# Interface edits in a minibinder against GlpP

The target is the glycerol-3-phosphate responsive antiterminator GlpP.

Target sequence: MPIEQQVIPAISNHQALKKFIDSSYTYGILMSFQLAQLPDLVKTLKNHHKKVLIHSELIKGLSSDEYGAIYLIQALNVDGIISSKPKVIEICKKRNVIGIFRFFLKDSTALEQSLSIAQKLNPEYIEILPAACVDMIPSIKDQVHAKILMGGLIHDKQQMNKCIKAGAIAVTVSNPELWM

Starting binder: SKEEEDDAKINAALDKFRDAFEAADAKNNADLLAVLYALGDAAVAIILAGSTKYKKTMDRKFKAVAKLIKNSESASVPGYFVDVKEFYDFYMSQ

The predicted pose of the binder on its target:
């Protein structure tokens, strides 16, 4: 199921969760919750016809490796996983679940390594830090088949629009005031 | 030089943070968001520079902001703080 939202709610607290449930958005990202909370959170969201993406490296108590990914997919039936670990994205591909490969853009060496990995991994989506990457989106887009998400740190609508104009299909946003 | 340009951008962002933080009313969610946006801008400038010289400065600012926002009842304020802190820590741990 492709992501067809230009804004993806990123949810780290119960107030934001309620606002996501009440919104028209289908896909949302869970982060910064404890592992023990996830079964009930995922069940609740699915009962409200939402699709659940998990930032696996940001779940307290969950191994961020392939075994943590198998738990999320098999036991919790999540709709997708965001990870910087290629093995996690490989599991997502094998299990026909959305895999979002998190790009590491600290310097040109890290960018080249991330591009090389992405070209072999062929992820459906790549998540990129917005302020690092807006001007780099066209170049990255030319080198991979993945759709580009701009991840986090968005604080106004002009910034969101700039990311979309540069070629990102969506931006992930934690401030519910910007979801509208 | 590249380093001098990066430091100028970082320090400009830190100055905007200081001004927002000193002006903020902890009961005003717009003020708290302005502080958080400025903190995020400083974090991004540091990440883009690949700089490690601001670690102690940023640790101190994260602690001060956590204290400032402690009692906020906004859905946005604690969420954005988590965003900034998690991204900054992730990039700096690499």
């Amino acid at each position: 199921m492709p992501i067809e939202q230009q804004v993806i709610p990123a949810i780290s607290n119960h107030q934001a969760l309620k606002k996501f449930i009440d919104s028209s958005y289908t896909y949302g990202i869970l982060m910064s919750f404890q592992l023990a909370q996830l079964p009930d959170l995922v069940k609740t969201l699915k009962n409200h016809h939402k699709k659940v993406l998990i930032h696996s490296e940001l779940i307290k108590g969950l191994s961020s490796d392939e075994y943590g990914a198998i738990y999320l997919i098999q036991a919790l039936n999540v709709d997708g996983i965001i990870s910087s670990k290629p093995k996690v994205i490989e599991i997502c591909k094998k299990r026909n679940v959305i895999g979002i490969f998190r790009f590491f853009l600290k310097d040109s060496t890290a960018l080249e390594q991330s591009l090389s990995i992405a070209q072999k991994l062929n992820p459906e989506y790549i998540e990129i830090l917005p302020a690092a990457c807006v001007d780099m989106i066209p170049s990255i887009k030319d080198q991979v088949h993945a759709k580009i998400l701009m991840g986090g740190l968005i604080h106004d609508k002009q910034q969101m629009n700039k990311c979309i104009k540069a070629g990102a299909i969506a931006v992930t946003v934690s401030n519910p005031e910007l979801w509208m | 030089s590249k380093e001098e340009e990066d430091d100028a951008k970082i320090n400009a962002a830190l100055d905007k943070f200081r001004d927002a933080f000193e002006a903020a009313d902890a009961k005003n969610n717009a003020d708290l968001l302005a502080v958080l946006y400025a903190l995020g801008d400083a974090a991004v400038a540091i990440i883009l520079a690949g700089s490690t010289k601001y670690k102690k400065t940023m640790d101190r600012k994260f602690k001060a902001v956590a204290k400032l926002i402690k009692n906020s009842e906004s859905a946005s304020v604690p969420g954005y703080f988590v965003d900034v802190k998690e991204f900054y820590d992730f990039y700096m741990s690499q």

All structures and outcomes here are computed predictions, untested by experiment.

## Helix 4 and its surroundings

The first design makes the binder edits D41E/D83N/V84F/Y91F. Originally, Asp41 grazes target His155, Asp83 hydrogen-bonds to target Ser174, Val84 rests on target Leu153, and Tyr91 lies against target Phe104 and Leu129. Predicted affinity is essentially unchanged, so the start remains the running best. The first three positions keep their contacts, while Phe91 loses its own, perhaps offset by new contacts with target Lys106.

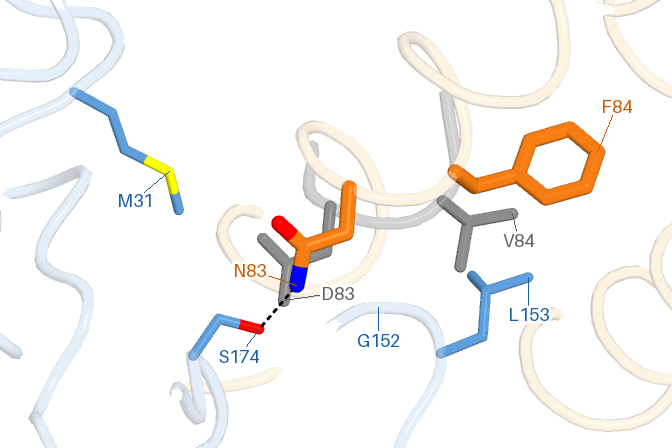
D83N/V84F near target Leu153 and Ser174, with old side chains gray, new ones orange and target residues blue. Dashes in these pictures mark polar contacts in a single prediction; the text counts only contacts that most of the models share.

Y37R/S76K/F87L replaces a tyrosine against target His155, a serine hydrogen-bonded to target Asn175, and a phenylalanine on target Leu129 and Leu153. Predicted affinity is lower. No reliable pose emerges to show which edit is responsible.

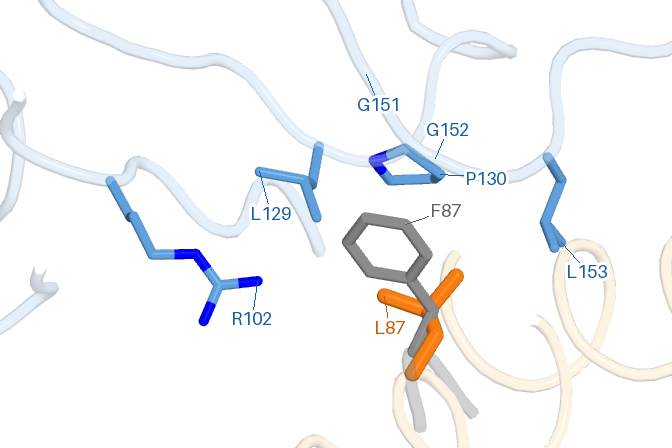
F87L beside target Leu129 and Leu153.

N29D alters a helix 2 residue with no lasting target contact. Predicted affinity stays about level, and the edit is dropped. Asp29 makes no lasting contact either, which probably explains the indifference.

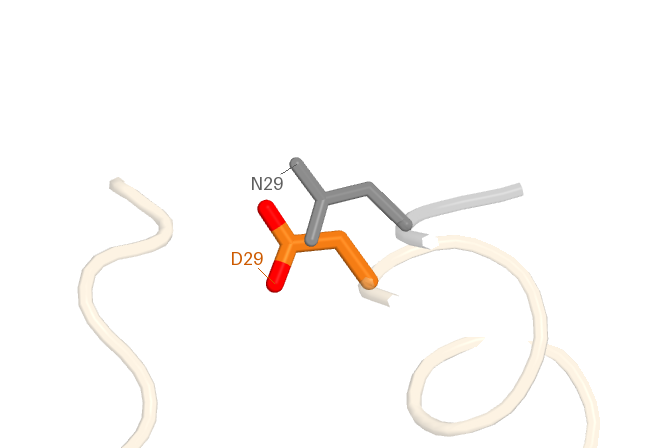
N29D, with no target residue near enough to draw.

In L33G/S74Y/F90L, Leu33 starts without a stable partner, Ser74 brushes target Gln15, and Phe90 sits against target Arg102 and Phe104. Predicted affinity is higher, making this the running best. Leu90 retains only Phe104, and neither Gly33 nor Tyr74 engages steadily. The gain may come from a shifted pose, in which binder Asp41 hydrogen-bonds to target His155 and binder Val44 meets target Ala132 and Leu153.

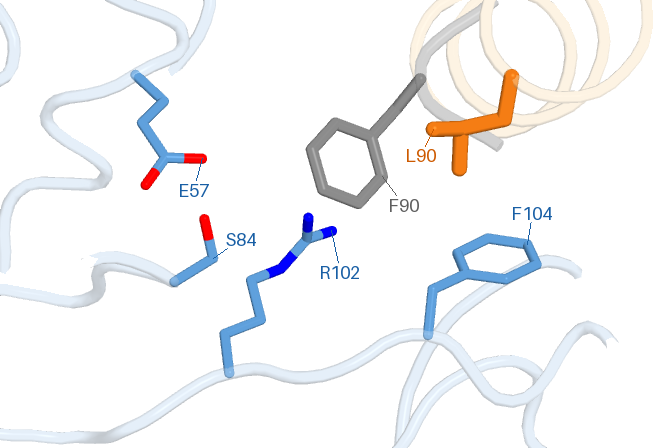
F90L beside target Arg102 and Phe104.

L48Q/P78K/K85E/L90F follows. Leu48 grazes target Ala132, Pro78 skims target Ser12 and Asn13, Lys85 has no regular partner, and Leu90 rests on target Phe104. This design has higher predicted affinity and becomes the running best. Lys78 lies against Asn13, the restored Phe90 spans target Phe104 and Lys106, and binder Glu73 and Ala75 gain backbone hydrogen bonds to target Gln15. Gln48 and Glu85 add no contacts, so positions 78 and 90 are plausible contributors, though neither is isolated.

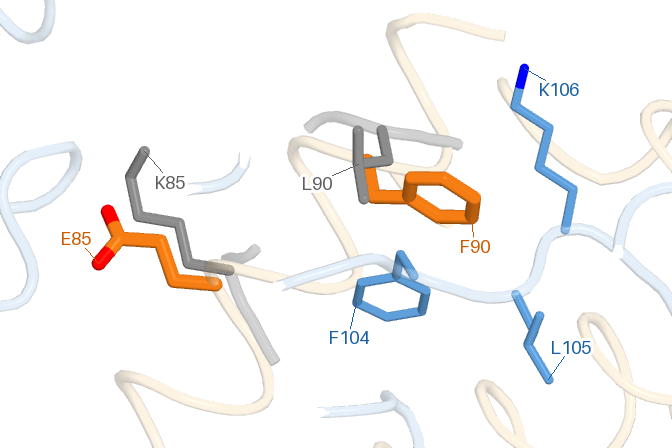
L90F/K85E with target Phe104, Leu105 and Lys106.

F90M/Q94W replaces that ring and the terminal glutamine, which lightly touches target Lys106. Predicted affinity is much lower. Met90 keeps target Phe104 but loses Lys106, Trp94 adds nothing, and helix 2 loses contacts with target Pro130, Leu153 and His155. Since an earlier design improved with Leu90, ring loss alone is an uncertain explanation.

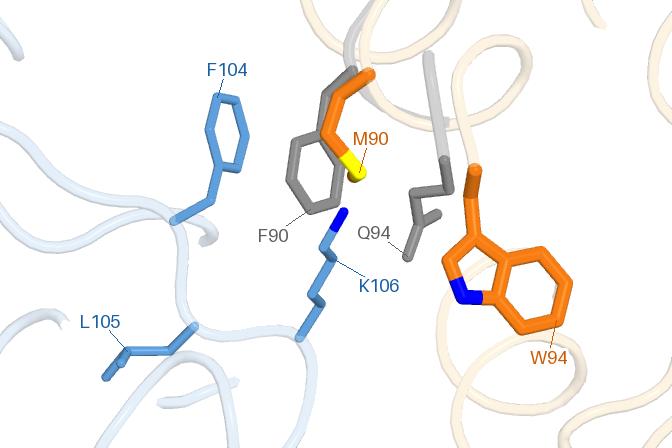
F90M/Q94W near target Phe104 and Lys106.

## Helix 2, the loop and helix 4

E73D/F87G edits a loop glutamate with a backbone hydrogen bond to target Gln15, and a phenylalanine now just touching target Phe104 and Leu153. The result is far lower predicted affinity, without a dependable pose. Glycine removes a hydrophobic side chain and tends to destabilize helices, either of which could matter.

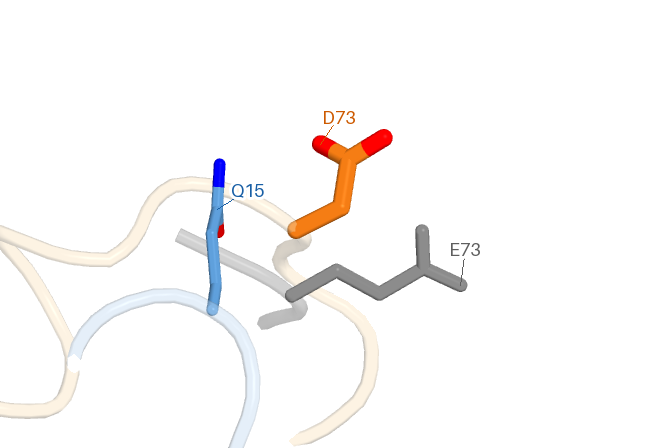
E73D beside target Gln15.

Y37Q/D41P/A43V/Q48D falls entirely in helix 2. Tyr37 contacts target His155 and Asn175, Asp41 hydrogen-bonds to His155, and Ala43 and Gln48 graze target Leu153 and Ala132, respectively. Predicted affinity is sharply lower, and the binder's placement is uncertain. Proline may disrupt the helix while also removing a hydrogen-bonding side chain.

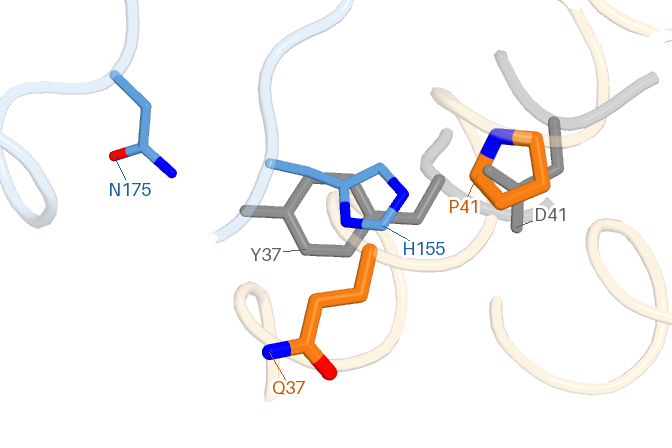
Y37Q/D41P laid onto the earlier pose, near target His155 and Asn175.

With E73D/K78R/F87L, the affected contacts are the backbone bond to target Gln15, the lysine's packing against target Asn13, and the ring's light touch on target Phe104 and Leu153. Predicted affinity is much lower, with no trustworthy pose. Although these edits are conservative, every design replacing binder Phe87 so far has lost ground, suggesting that its ring matters.

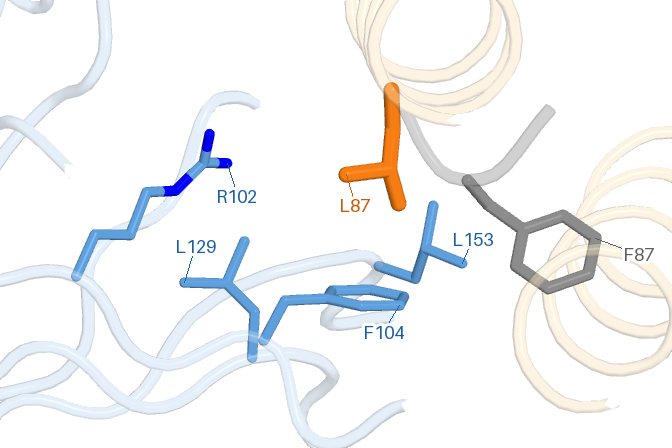
F87L among target Phe104, Leu129 and Leu153.

D41Q/I47V/S76Y/Q94M changes residues that respectively hydrogen-bond to target His155, rest on target Pro130, lie against target Glu177 and brush target Lys106. This combination gives far lower predicted affinity. The new contacts cannot be resolved, leaving the cause open.

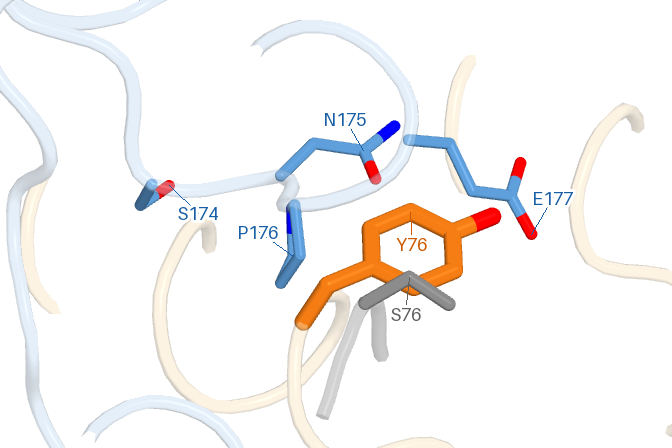
S76Y near target Asn175 and Glu177.

E73Q/K78R/Y80F/F87A revisits the partners of target Gln15, Asn13 and Phe104, and adds binder Tyr80, which covers target Leu153, Ile154 and His155. Predicted affinity is much lower, and no pose is convincing. Alanine suits helices, so the recurring losses with edits at position 87 may reflect missing hydrophobic bulk.

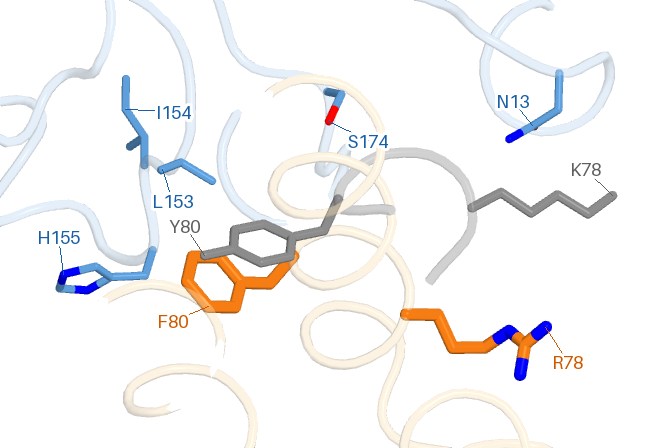
Y80F/K78R with target Asn13, Leu153 and His155.

In A43P/Y74K/K78A/Y80T, Ala43 and Tyr74 initially skim target Leu153 and Gln15, while Lys78 meets target Asn13 and Tyr80 covers target residues 153 to 155. Predicted affinity ends up far lower. Without a reliable pose, a helix-breaking proline and reduced packing are only possible causes.

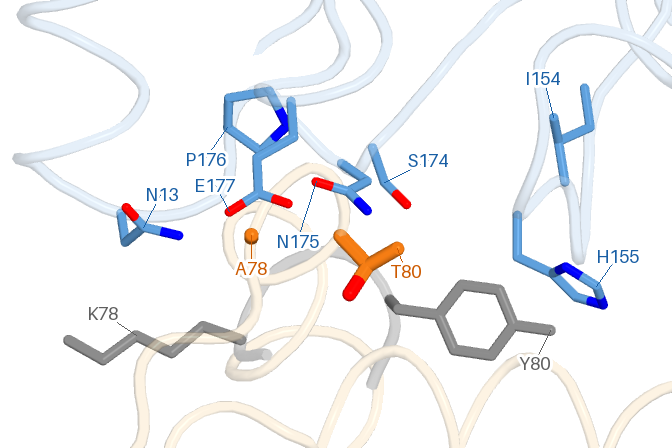
Y80T/K78A laid onto the earlier pose, near target Asn13 and His155.

## Around target Leu153, Ser174 and Asn175

G33L restores the original leucine in place of a glycine lacking steady target contact. Predicted affinity is higher, and this design becomes the running best. Leu33 only grazes target Asn175 and Glu177, but binder Ser76 gains a hydrogen bond to Asn175, and binder Tyr80 one to the backbone of target Leu153. Leucine may steady helix 2, implying that the earlier gain with Gly33 came from its companion edits.

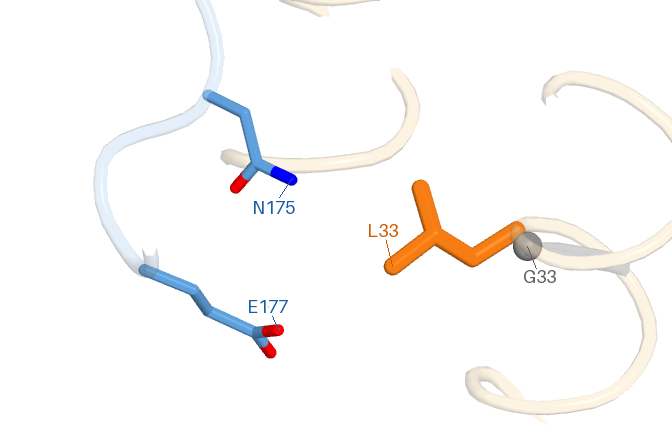
G33L near target Asn175 and Glu177.

D41I/Q48E/G79W replaces the aspartate bonded to target His155, the glutamine brushing target Ala132, and a glycine whose backbone hydrogen-bonds to target Ser174. Predicted affinity is far lower, with no settled pose. Tryptophan may simply not fit where the backbone approaches so closely.

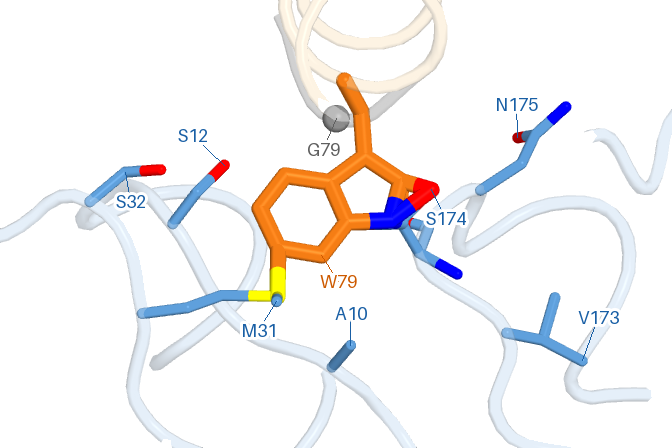
G79W among target Ser12, Met31 and Ser174.

G79Q changes that partner of target Ser174 alone. Here too, predicted affinity is much lower. Gln79 loses the bond and merely skims target Ser12 and Asn13. The pose shifts, and despite some new contacts, binder Tyr37 loses target Asn175 and binder Val44 loses target Ala132 and Leu153. Glycine probably allows a close fit that a large side chain prevents.

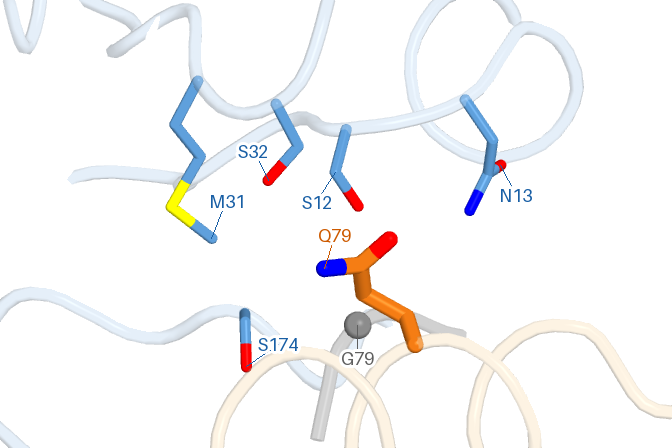
G79Q near target Ser12, Asn13 and Ser174.

Q48L/Y80M exchanges the glutamine grazing target Ala132 and the tyrosine that lies on target Leu153 and His155 and bonds to the Leu153 backbone. Higher predicted affinity makes this the running best. Leu48 meets target Lys106 and Cys133, while Met80 fits against target Leu153, Ser174 and Asn175. Binder Tyr37 also gains Leu153 and a hydrogen bond to the backbone of target Ile154. Flexible methionine may let its neighbours settle while leucine adds nonpolar contact, but their effects are not separated.

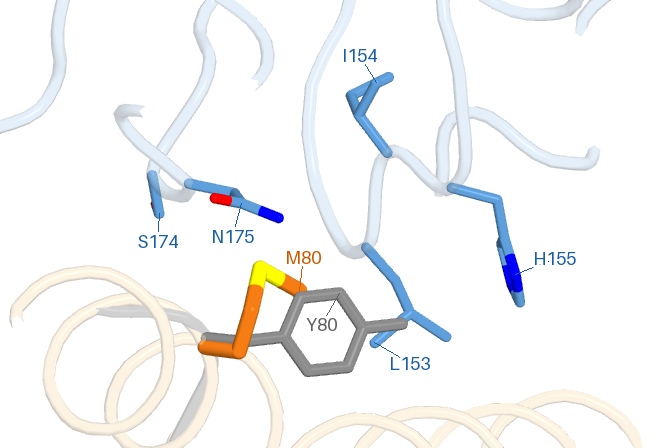
Y80M beside target Leu153, Ser174 and Asn175.

Y37E/G40L/E86S/Q94R alters that Tyr37 network and a glycine grazing target Leu153. It also replaces Glu86, which contacts target His55 and Leu58 and forms a salt bridge with target Arg102, and Gln94, hydrogen-bonded to target Lys106. Predicted affinity is far lower. Leu40 reaches Leu153, but Glu37 keeps only target His155, Ser86 trades the salt bridge for a hydrogen bond, and Arg94 brings positive charge near Lys106. Lost bonds and repulsion probably both contribute.

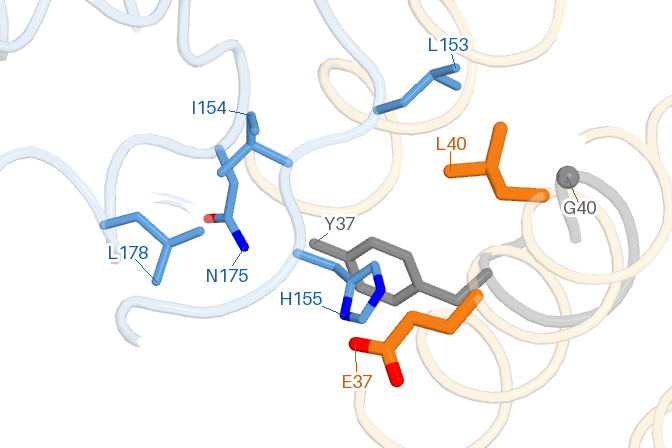
Y37E/G40L near target Leu153, His155 and Asn175.

Y37F/V44S/A75Q edits the tyrosine bonded to target Ile154 and Asn175, a valine on target Pro130, and an alanine contacting target Asn13, Gln15 and Ala16. Predicted affinity comes out lower. Phe37, lacking the hydroxyl, loses both hydrogen bonds, and Ser44 scarcely reaches Pro130. Gln75 finds target Lys19 and Pro176 and bonds to the Ala16 backbone, apparently without compensating.

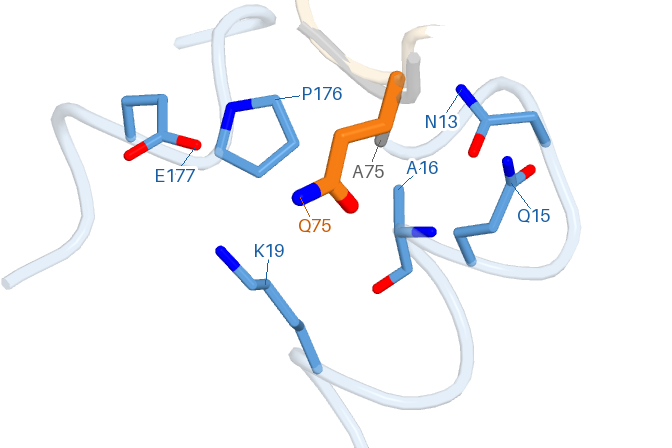
A75Q among target Gln15, Ala16, Lys19 and Pro176.

## The interface as a whole

The best design is the one produced by Q48L/Y80M. It differs from the start by S74Y/P78K/Y80M/K85E, and has much higher predicted affinity and a confidently modelled interface.

Final binder: SKEEEDDAKINAALDKFRDAFEAADAKNNADLLAVLYALGDAAVAIILAGSTKYKKTMDRKFKAVAKLIKNSEYASVKGMFVDVEEFYDFYMSQ

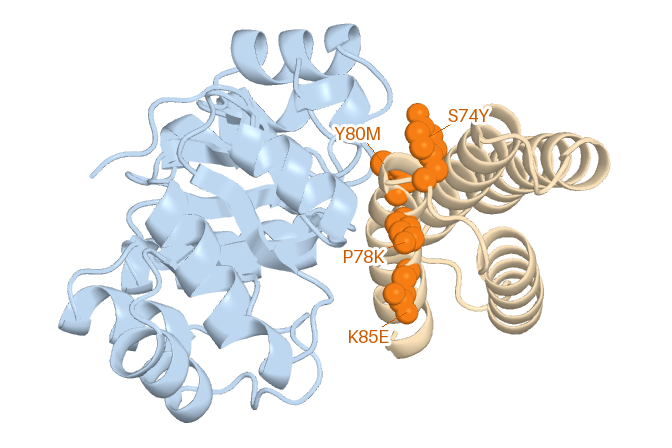
The final complex, with the target pale blue, the binder pale orange and side chains differing from the start as orange spheres.

The predictions favor a hydrophobic centre on binder helix 4: Phe87 against target Phe104, Leu129, Pro130 and Leu153, Phe90 against target Phe104 and Lys106, and Met80 beside Leu153. Acidic side chains border it, with binder Asp83 bonding to target Ser174 and binder Glu86 pairing with target Arg102.

On helix 2, they favor a hydrogen-bonding Tyr37 and Asp41 around target His155, nonpolar Val44 and Leu48 toward target Pro130 and Cys133, and leucine over glycine at position 33. Binder Tyr74, Ala75, Ser76 and Lys78 hold the edge formed by target Asn13, Gln15, Asn175 and Glu177.

The clearest thing to avoid is a large side chain in place of binder Gly79. With less certainty, because the edits come in groups, the predictions also disfavor shrinking Phe87, replacing Tyr37, putting proline in helix 2, and placing positive charge beside target Lys106.